Designing a minibinder against the sulfur carrier protein ThiS

ThiS is a small bacterial protein that carries sulfur for thiamine biosynthesis. The site in this run was a patch of beta strands and neighboring loops, including the stretch leading into the C-terminal tail.

The target sequence: MEVTVKLFASLGKYLPPGAKRNETVMEIADDVSVDQLITQLNLPRELTHLVLINGIYIEPEKREKTTFSPGDEFAVFPPIAGG

The starting design, a helical minibinder of 86 residues: GIADVEKELIKLAEEFVKAVKNGDSAANKLFIKLRKLFQKYVKKISLKTFRKLYKILQEVSDNEVAGDRIKALFSLNPEKYKAVIQ

This is the structural model for those sequences.
């Protein structure tokens, strides 16, 4: 299935080559979870703070079991500076 | 009631802005609380409260990460977002 992946601010460097600064469309397997996609993208877990599917916040404890639907928009924001 | 929710949203927004201005890492947990509450009640929040939240949160919209998060927050209700920008 196709999922639009948006990685904000400094996380943009984890997008595959050829992506626009903060966004790409990715082909993922049907049963890939949010947690598995974070792993596939090599995102440091300490930087995966605000995680959204279609603008809806996905709690850390739900990420292992939350999967995608075709055309979903996946967004990840790092922590706000400070601390 | 929705009035209690709207009061809590305003309080969280004010605490979030203060934390961002002070460089306080509590800003991150405060934003998650704000987003979860806003997301839950987004269809019920009045335009008046939406406008007040916008005004409060604009004080830190120049922080790159906070600004991006705030824009994503208000995009949950595009019509009210458009109304308060104009």
């Amino acid at each position: 299935m196709e999922v639009t992946v948006k990685l904000f601010a400094s996380l943009g460097k984890y997008l595959p080559p050829g992506a626009k600064r903060n966004e790409t469309v990715m082909e993922i397997a049907d049963d890939v979870s949010v947690d598995q996609l974070i792993t596939q993208l090599n995102l440091p877990r300490e930087l995966t703070h605000l995680v959204l599917i279609n603008g809806i916040y996905i709690e850390p404890e739900k990420r292992e079991k939350t999967t995608f639907s075709p055309g979903d928009e996946f967004a990840v924001f790092p922590p706000i500076a400070g601390g | 009631g929705i009035a209690d929710v709207e009061k809590e949203l305003i309080k969280l927004a004010e605490e979030f802005v203060k934390a961002v201005k002070n460089g306080d890492s509590a800003a991150n947990k405060l934003f998650i609380k704000l987003r979860k509450l806003f997301q839950k009640y987004v269809k019920k929040i009045s335009l008046k409260t939406f406008r007040k939240l916008y005004k409060i949160l604009q004080e830190v919209s120049d922080n790159e990460v906070a600004g991006d998060r705030i824009k994503a927050l208000f995009s949950l209700n595009p019509e009210k977002y458009k109304a308060v920008i104009q």

On the target, His49, Leu50, Leu52 and Phe77 formed the strand portion of the site. Around them lay the loop residues Phe8, Ala9, Gly55, Ile56, Tyr57, Glu59, Pro78, Pro79, Ile80 and Gly82. The binder met this surface mainly with helices 2 and 4.

All structures and effects on binding described here were computed, and none was measured. Each candidate was made from the baseline, meaning the best design so far, and compared with it. Substitutions were always in the binder.

1. The first candidate had lysine in place of Asp68, a helix 4 residue that lay against the target's Phe8 and Phe77. The predicted effect was negative, and the starting design remained the baseline. No reliable bound arrangement emerged, so the cause was uncertain, though a longer, positively charged side chain may have fitted poorly beside these rings.

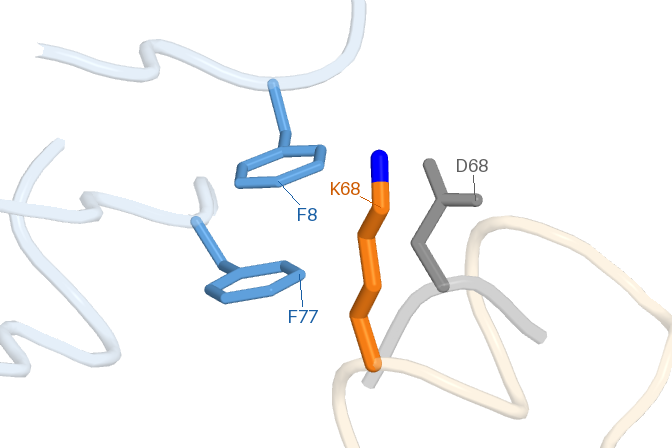
Lysine in place of Asp68 near the target's Phe8 and Phe77, with the old side chain in gray, the new one in orange and target residues in blue. The close-ups each come from a single predicted structure, whose polar contacts are dashed; the text goes by what most predictions agree on, which may be fewer bonds.

2. On helix 2, valine went in place of Lys36, which rested on the target's Tyr57 and formed a salt bridge with its Glu59. This was predicted to be neutral and was not kept. Valine only grazed Tyr57 and could not pair with Glu59, suggesting that the salt bridge contributed little, as is common for charge pairs exposed to water.

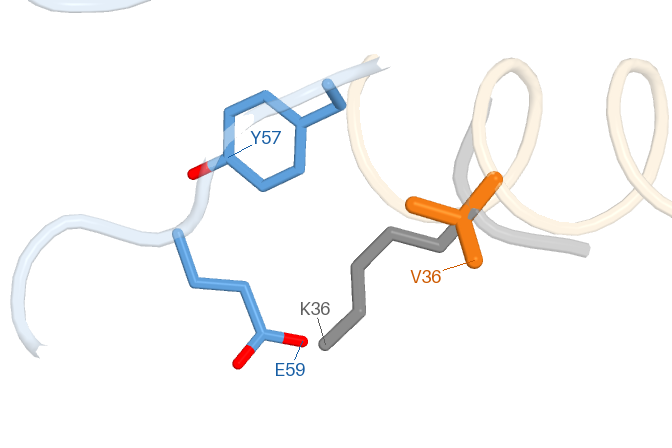
Valine in place of Lys36, with the target's Tyr57 and Glu59.

3. This candidate combined arginine in place of Phe31 with tyrosine in place of Leu76. The helix 2 phenylalanine had contacted the target's Leu50, and the helix 4 leucine its Gly55. The pair was predicted to impair binding severely and was dropped. The model could not place the binder with confidence. A charge beside Leu50 or extra bulk near Gly55 might have been responsible, but neither was tested alone.

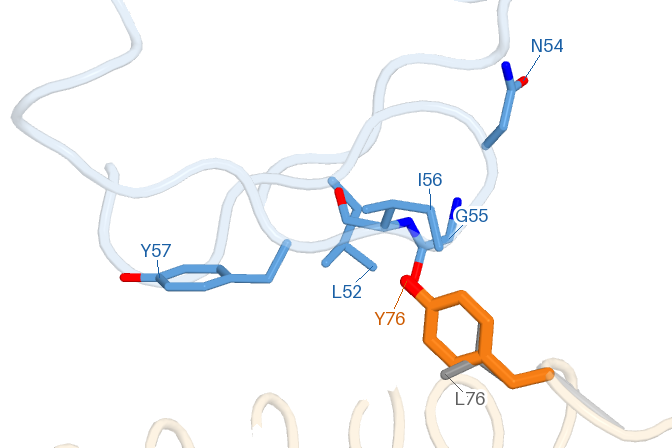
Tyrosine in place of Leu76, overlaid on the earlier design's pose, with the target's Leu52, Asn54, Gly55, Ile56 and Tyr57.

4. Arginine was tried in place of Ile32, which sat on helix 2 against the target's His49 and Tyr57. The predicted effect was strongly negative, so isoleucine stayed. There was no dependable complex to inspect, but a long, charged side chain was plausibly a poor replacement for a compact hydrophobic one between those rings.

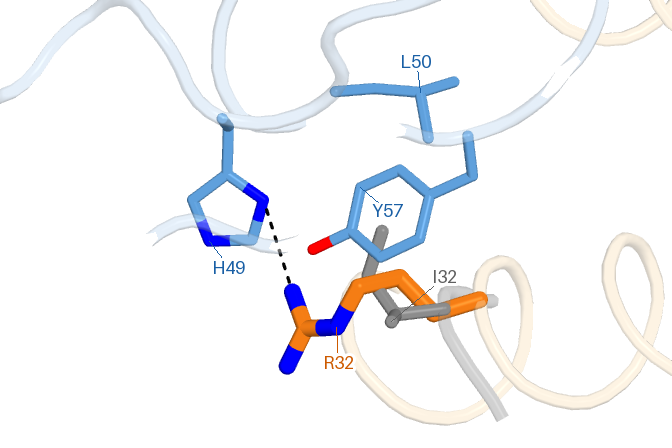
Arginine in place of Ile32, with the target's His49, Leu50 and Tyr57.

5. Helix 2 received histidine in place of Ser25 and isoleucine in place of Gln39. The serine had brushed the target's Gly82, while the glutamine lay against its Ile56 and hydrogen-bonded to its Tyr57 backbone. Together they were predicted to be neutral, and neither was retained. His25 skimmed the target's tail, and Ile39 lost the hydrogen bond, only lightly touching the target's Gly55 and Ile56. Elsewhere, the binder's Asp68 gained a hydrogen bond to the target's Ala9 backbone, and its Ile32 lost contact with the target's His49. Gains and losses may have canceled.

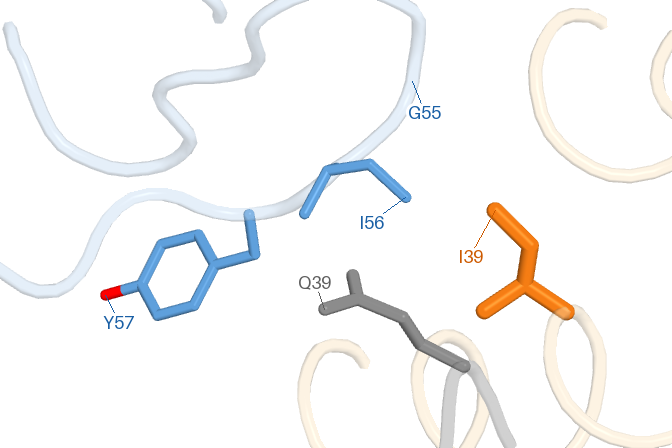
Isoleucine in place of Gln39, with the target's Gly55, Ile56 and Tyr57.

6. Next came isoleucine in place of Val65, a helix 4 residue touching the target's Pro78 and Ile80. Predicted binding was essentially unchanged, and the baseline stood. Isoleucine kept those contacts and also reached the target's Pro79, but the extra hydrophobic surface apparently added little.

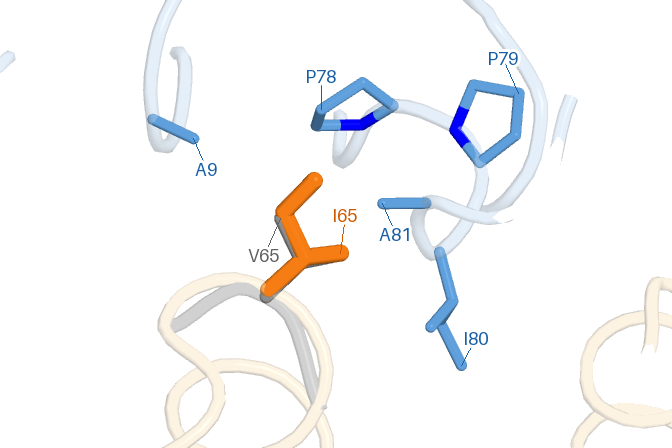
Isoleucine in place of Val65, with the target's Ala9, Pro78, Pro79, Ile80 and Ala81.

7. Asparagine in place of Ser25 was paired with isoleucine in place of Ala72. Both original residues made only glancing contact, the serine with the target's Gly82 and the helix 4 alanine with its Leu52 and Phe77. This candidate was expected to be a weaker binder and was set aside. Its placement on the target was uncertain. Isoleucine may have overfilled the space at position 72, although the asparagine could not be ruled out.

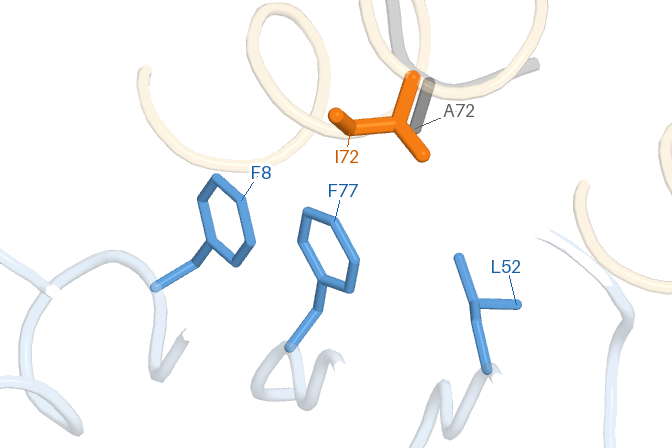
Isoleucine in place of Ala72, with the target's Phe8, Leu52 and Phe77.

8. Aspartate went in place of Asn28, a helix 2 residue that nestled against the target's His49, Pro79 and Ile80 and hydrogen-bonded to the Ile80 backbone. The substitution was predicted to be neutral and was not adopted. Aspartate preserved these interactions and added a hydrogen bond to the target's Ala81 backbone. Its similar shape probably maintained the fit, while the cost of shielding a charge from water may have offset the new bond.

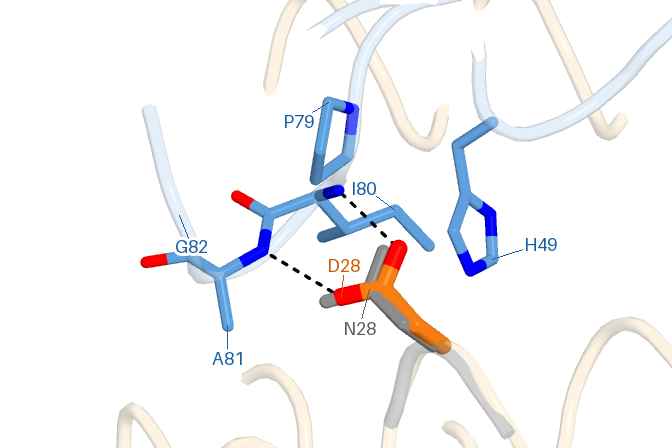
Aspartate in place of Asn28, with the target's His49, Pro79, Ile80, Ala81 and Gly82.

9. This candidate carried lysine in place of Arg69 on helix 4. The arginine had contacted the target's Leu50, Phe77 and Ile80, with hydrogen bonds to its His49 and its Pro78 backbone. The predicted effect was strongly positive, and this became the baseline. Lysine kept the hydrogen bonds and the packing against Leu50 and Phe77, but gave up Ile80. The binder's Ala66 now met Ile80, its Arg35 reached the target's Leu50, and its Asn28 backbone hydrogen-bonded to the target's His49. The slimmer lysine probably let both helices settle more closely onto the site.

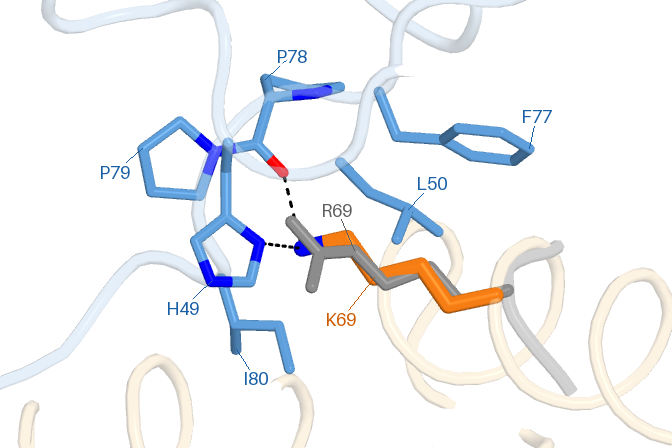
Lysine in place of Arg69, with the target's His49, Leu50, Phe77, Pro78, Pro79 and Ile80.

10. With Lys69 carried forward, glutamine was tried in place of Asp68, still beside the target's Phe8 and Phe77. It was predicted to be neutral, so aspartate stayed. Glutamine contacted both rings and hydrogen-bonded to the target's Ala9 backbone. A negative charge therefore seemed unnecessary here.

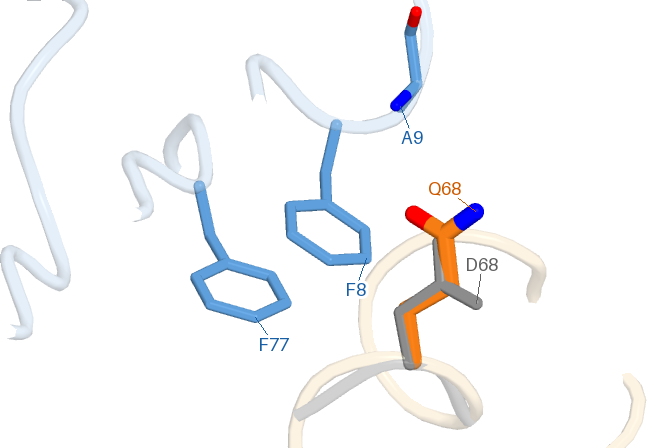
Glutamine in place of Asp68, with the target's Phe8, Ala9 and Phe77.

11. Asparagine in place of Lys36 came with valine in place of Asp68. The lysine had lain against the target's Tyr57 and paired with its Glu59, and the aspartate had touched its Phe8 and Phe77. The combination was predicted to be highly deleterious and was discarded. Asn36 lost the salt bridge and barely reached either partner, while Val68 still contacted both rings. Losing that bridge had been tolerated in candidate 2, which cast some suspicion on Val68, but the contacts did not explain so large a drop.

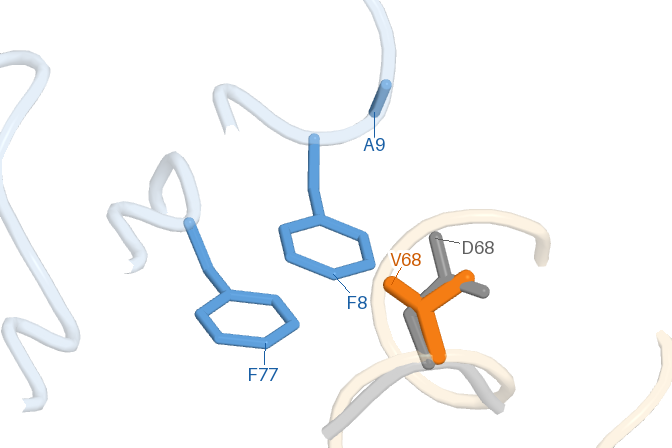
Valine in place of Asp68, with the target's Phe8, Ala9 and Phe77.

12. On helix 4, tryptophan went in place of Ala66, which rested against the target's Ile80. A much weaker binder was expected, and the baseline was unchanged. No convincing bound structure was obtained. Where a methyl group already reached the target, there was probably no room for an indole ring.

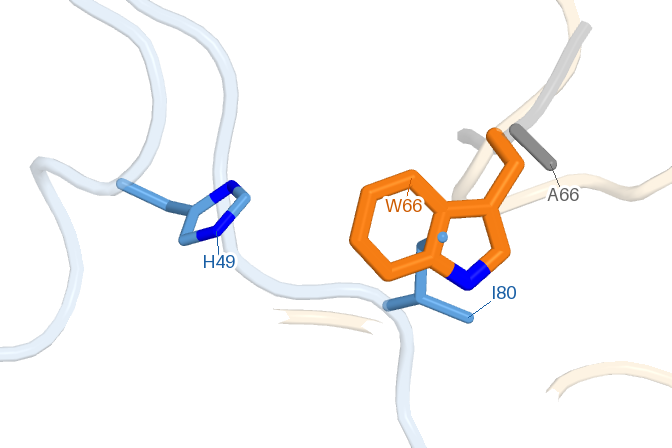
Tryptophan in place of Ala66, overlaid on the earlier design's pose, with the target's His49 and Ile80.

13. Serine was put in place of Asp24, a loop residue that just brushed the target's terminal Gly83. The predicted effect was negligible, and the substitution was not kept. Serine made similarly faint contact with the target's Gly82, consistent with a peripheral position.

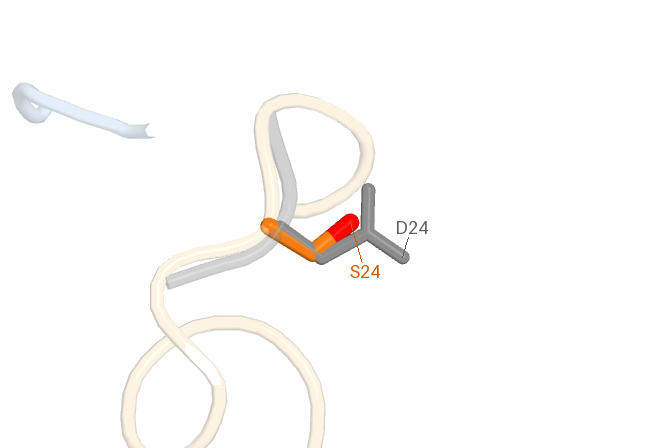
Serine in place of Asp24, with no target residue close enough to be drawn.

14. Helix 4 received glutamate in place of Lys69 and glutamine in place of Leu76. The lysine had hydrogen-bonded to the target's His49 and Pro78 backbone and lain against its Leu50 and Phe77, while the leucine grazed its Gly55 and Ile56. The pair was predicted to impair binding greatly and was rejected. Glu69 touched Leu50, Phe77 and the target's Ile80 but lost the hydrogen bonds, and Gln76 remained marginal. Contact with Ile80 was also lost by the binder's Ala66 and gained by its Phe31. A carboxylate cannot donate a hydrogen bond to a backbone carbonyl, making Glu69 the likelier cause, though it was not tested alone.

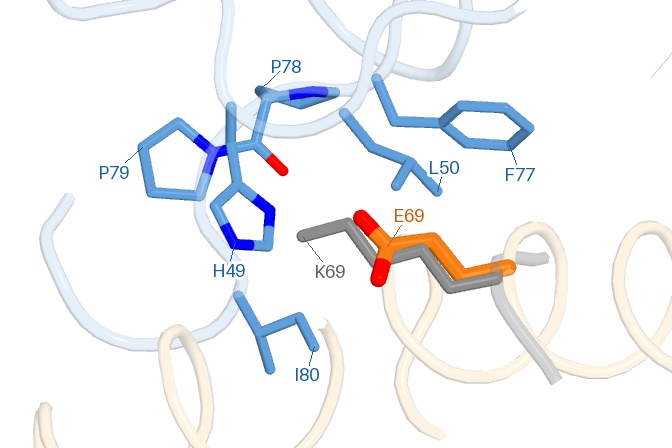
Glutamate in place of Lys69, with the target's His49, Leu50, Phe77, Pro78, Pro79 and Ile80.

15. Leucine in place of the binder's Ile56, a helix 3 residue without consistent target contact, accompanied glutamine in place of Asp68, next to the target's Phe8 and Phe77. This was predicted to be neutral, and neither was carried forward. The leucine stayed clear of the interface and the glutamine retained the ring contacts, in keeping with candidate 10.

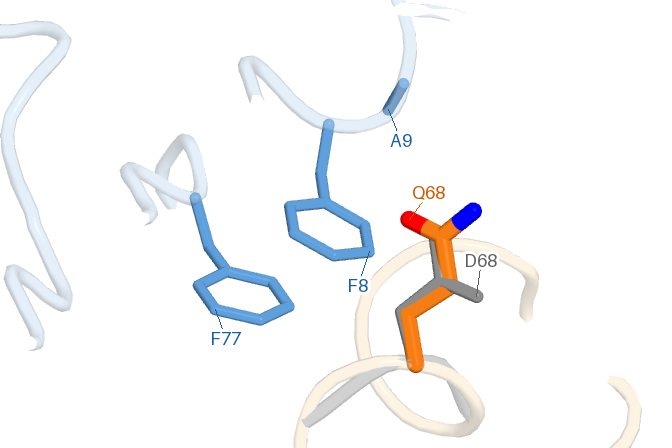
Glutamine in place of Asp68, with the target's Phe8, Ala9 and Phe77.

16. This candidate had tyrosine in place of Arg35 and threonine in place of Val65. The helix 2 arginine had contacted the target's Leu50 and Leu52 and hydrogen-bonded to its Gly55 backbone, while the valine touched its Pro78 and Ile80. The pair was predicted to be beneficial, and both entered the baseline. Tyr35 kept the arginine's interactions and added the target's Tyr57, whereas Thr65 held only Pro78. The binder's Ile32 also gained contact with Leu50, and its Leu76 settled against Gly55. An aromatic ring with a hydroxyl plausibly suited this hydrophobic patch and its backbone edge, but the credit could not be divided between the substitutions.

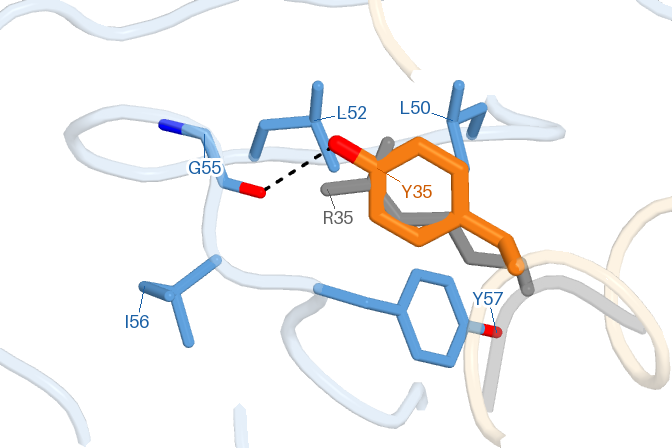
Tyrosine in place of Arg35, with the target's Leu50, Leu52, Gly55, Ile56 and Tyr57.

17. Tyrosine was tried in place of Asn28, which touched the target's His49, Pro79 and Ile80 and hydrogen-bonded to the Ile80 backbone. The predicted effect was negative, so asparagine stayed. Tyrosine kept His49 and Pro79, along with the hydrogen bond from its own backbone to His49, but lost its interactions with Ile80. Given the tolerance for aspartate, this spot appeared to suit a short polar side chain.

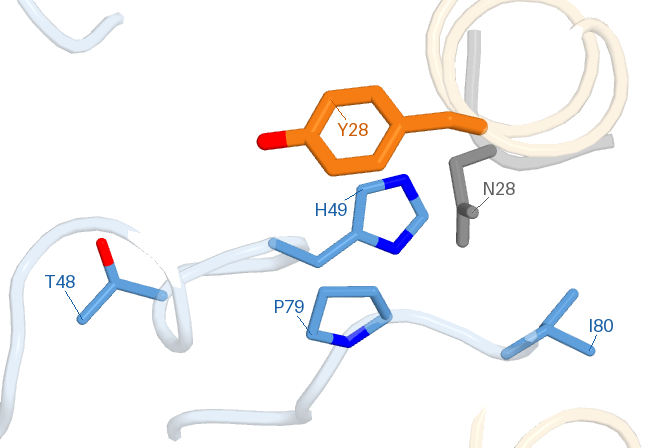
Tyrosine in place of Asn28, with the target's Thr48, His49, Pro79 and Ile80.

The best design was candidate 16, with tyrosine in place of Arg35, threonine in place of Val65 and lysine in place of Arg69. Its interface was modeled with confidence, and it was expected to be a much stronger binder than the starting design.

The final sequence: GIADVEKELIKLAEEFVKAVKNGDSAANKLFIKLYKLFQKYVKKISLKTFRKLYKILQEVSDNETAGDKIKALFSLNPEKYKAVIQ

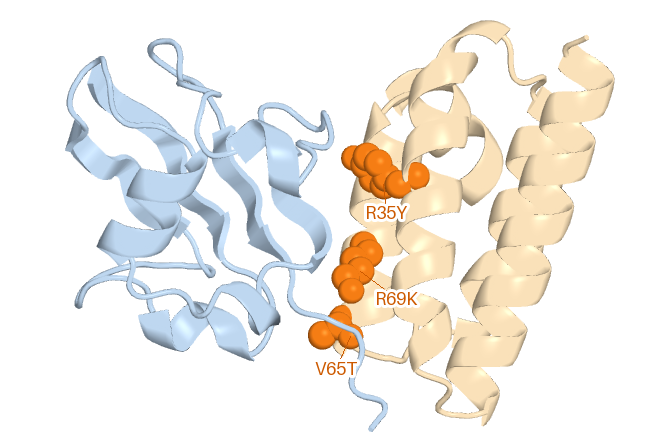
The whole final complex, with the target in pale blue, the binder in pale orange and the side chains that differ from the start as orange spheres.

For this target, the predictions favored hydrophobic packing combined with hydrogen bonds to exposed backbone. The clearest preference was for lysine at binder position 69, lying across the target's Leu50 and Phe77 and bonding to its His49 and Pro78 backbone. On helix 2, they favored a compact hydrophobic residue at 32, against the target's His49, Leu50 and Tyr57, and a short polar residue at 28, reaching its Ile80 backbone. Tyrosine at 35, covering the target's Leu50, Leu52 and Tyr57, was favored together with threonine at 65. Position 66 appeared to need a small residue, as perhaps did 72, while 68 accepted aspartate or glutamine.

The predictions disfavored arginine at 32, lysine at 68, and bulky rings at 28 or 66. Arginine at 31, tyrosine at 76, valine at 68 and glutamate at 69 were also suspect, although each was seen only in a pair. Added contacts alone did not reliably improve predicted binding, and the largest step came from a slimmer side chain that kept its hydrogen bonds.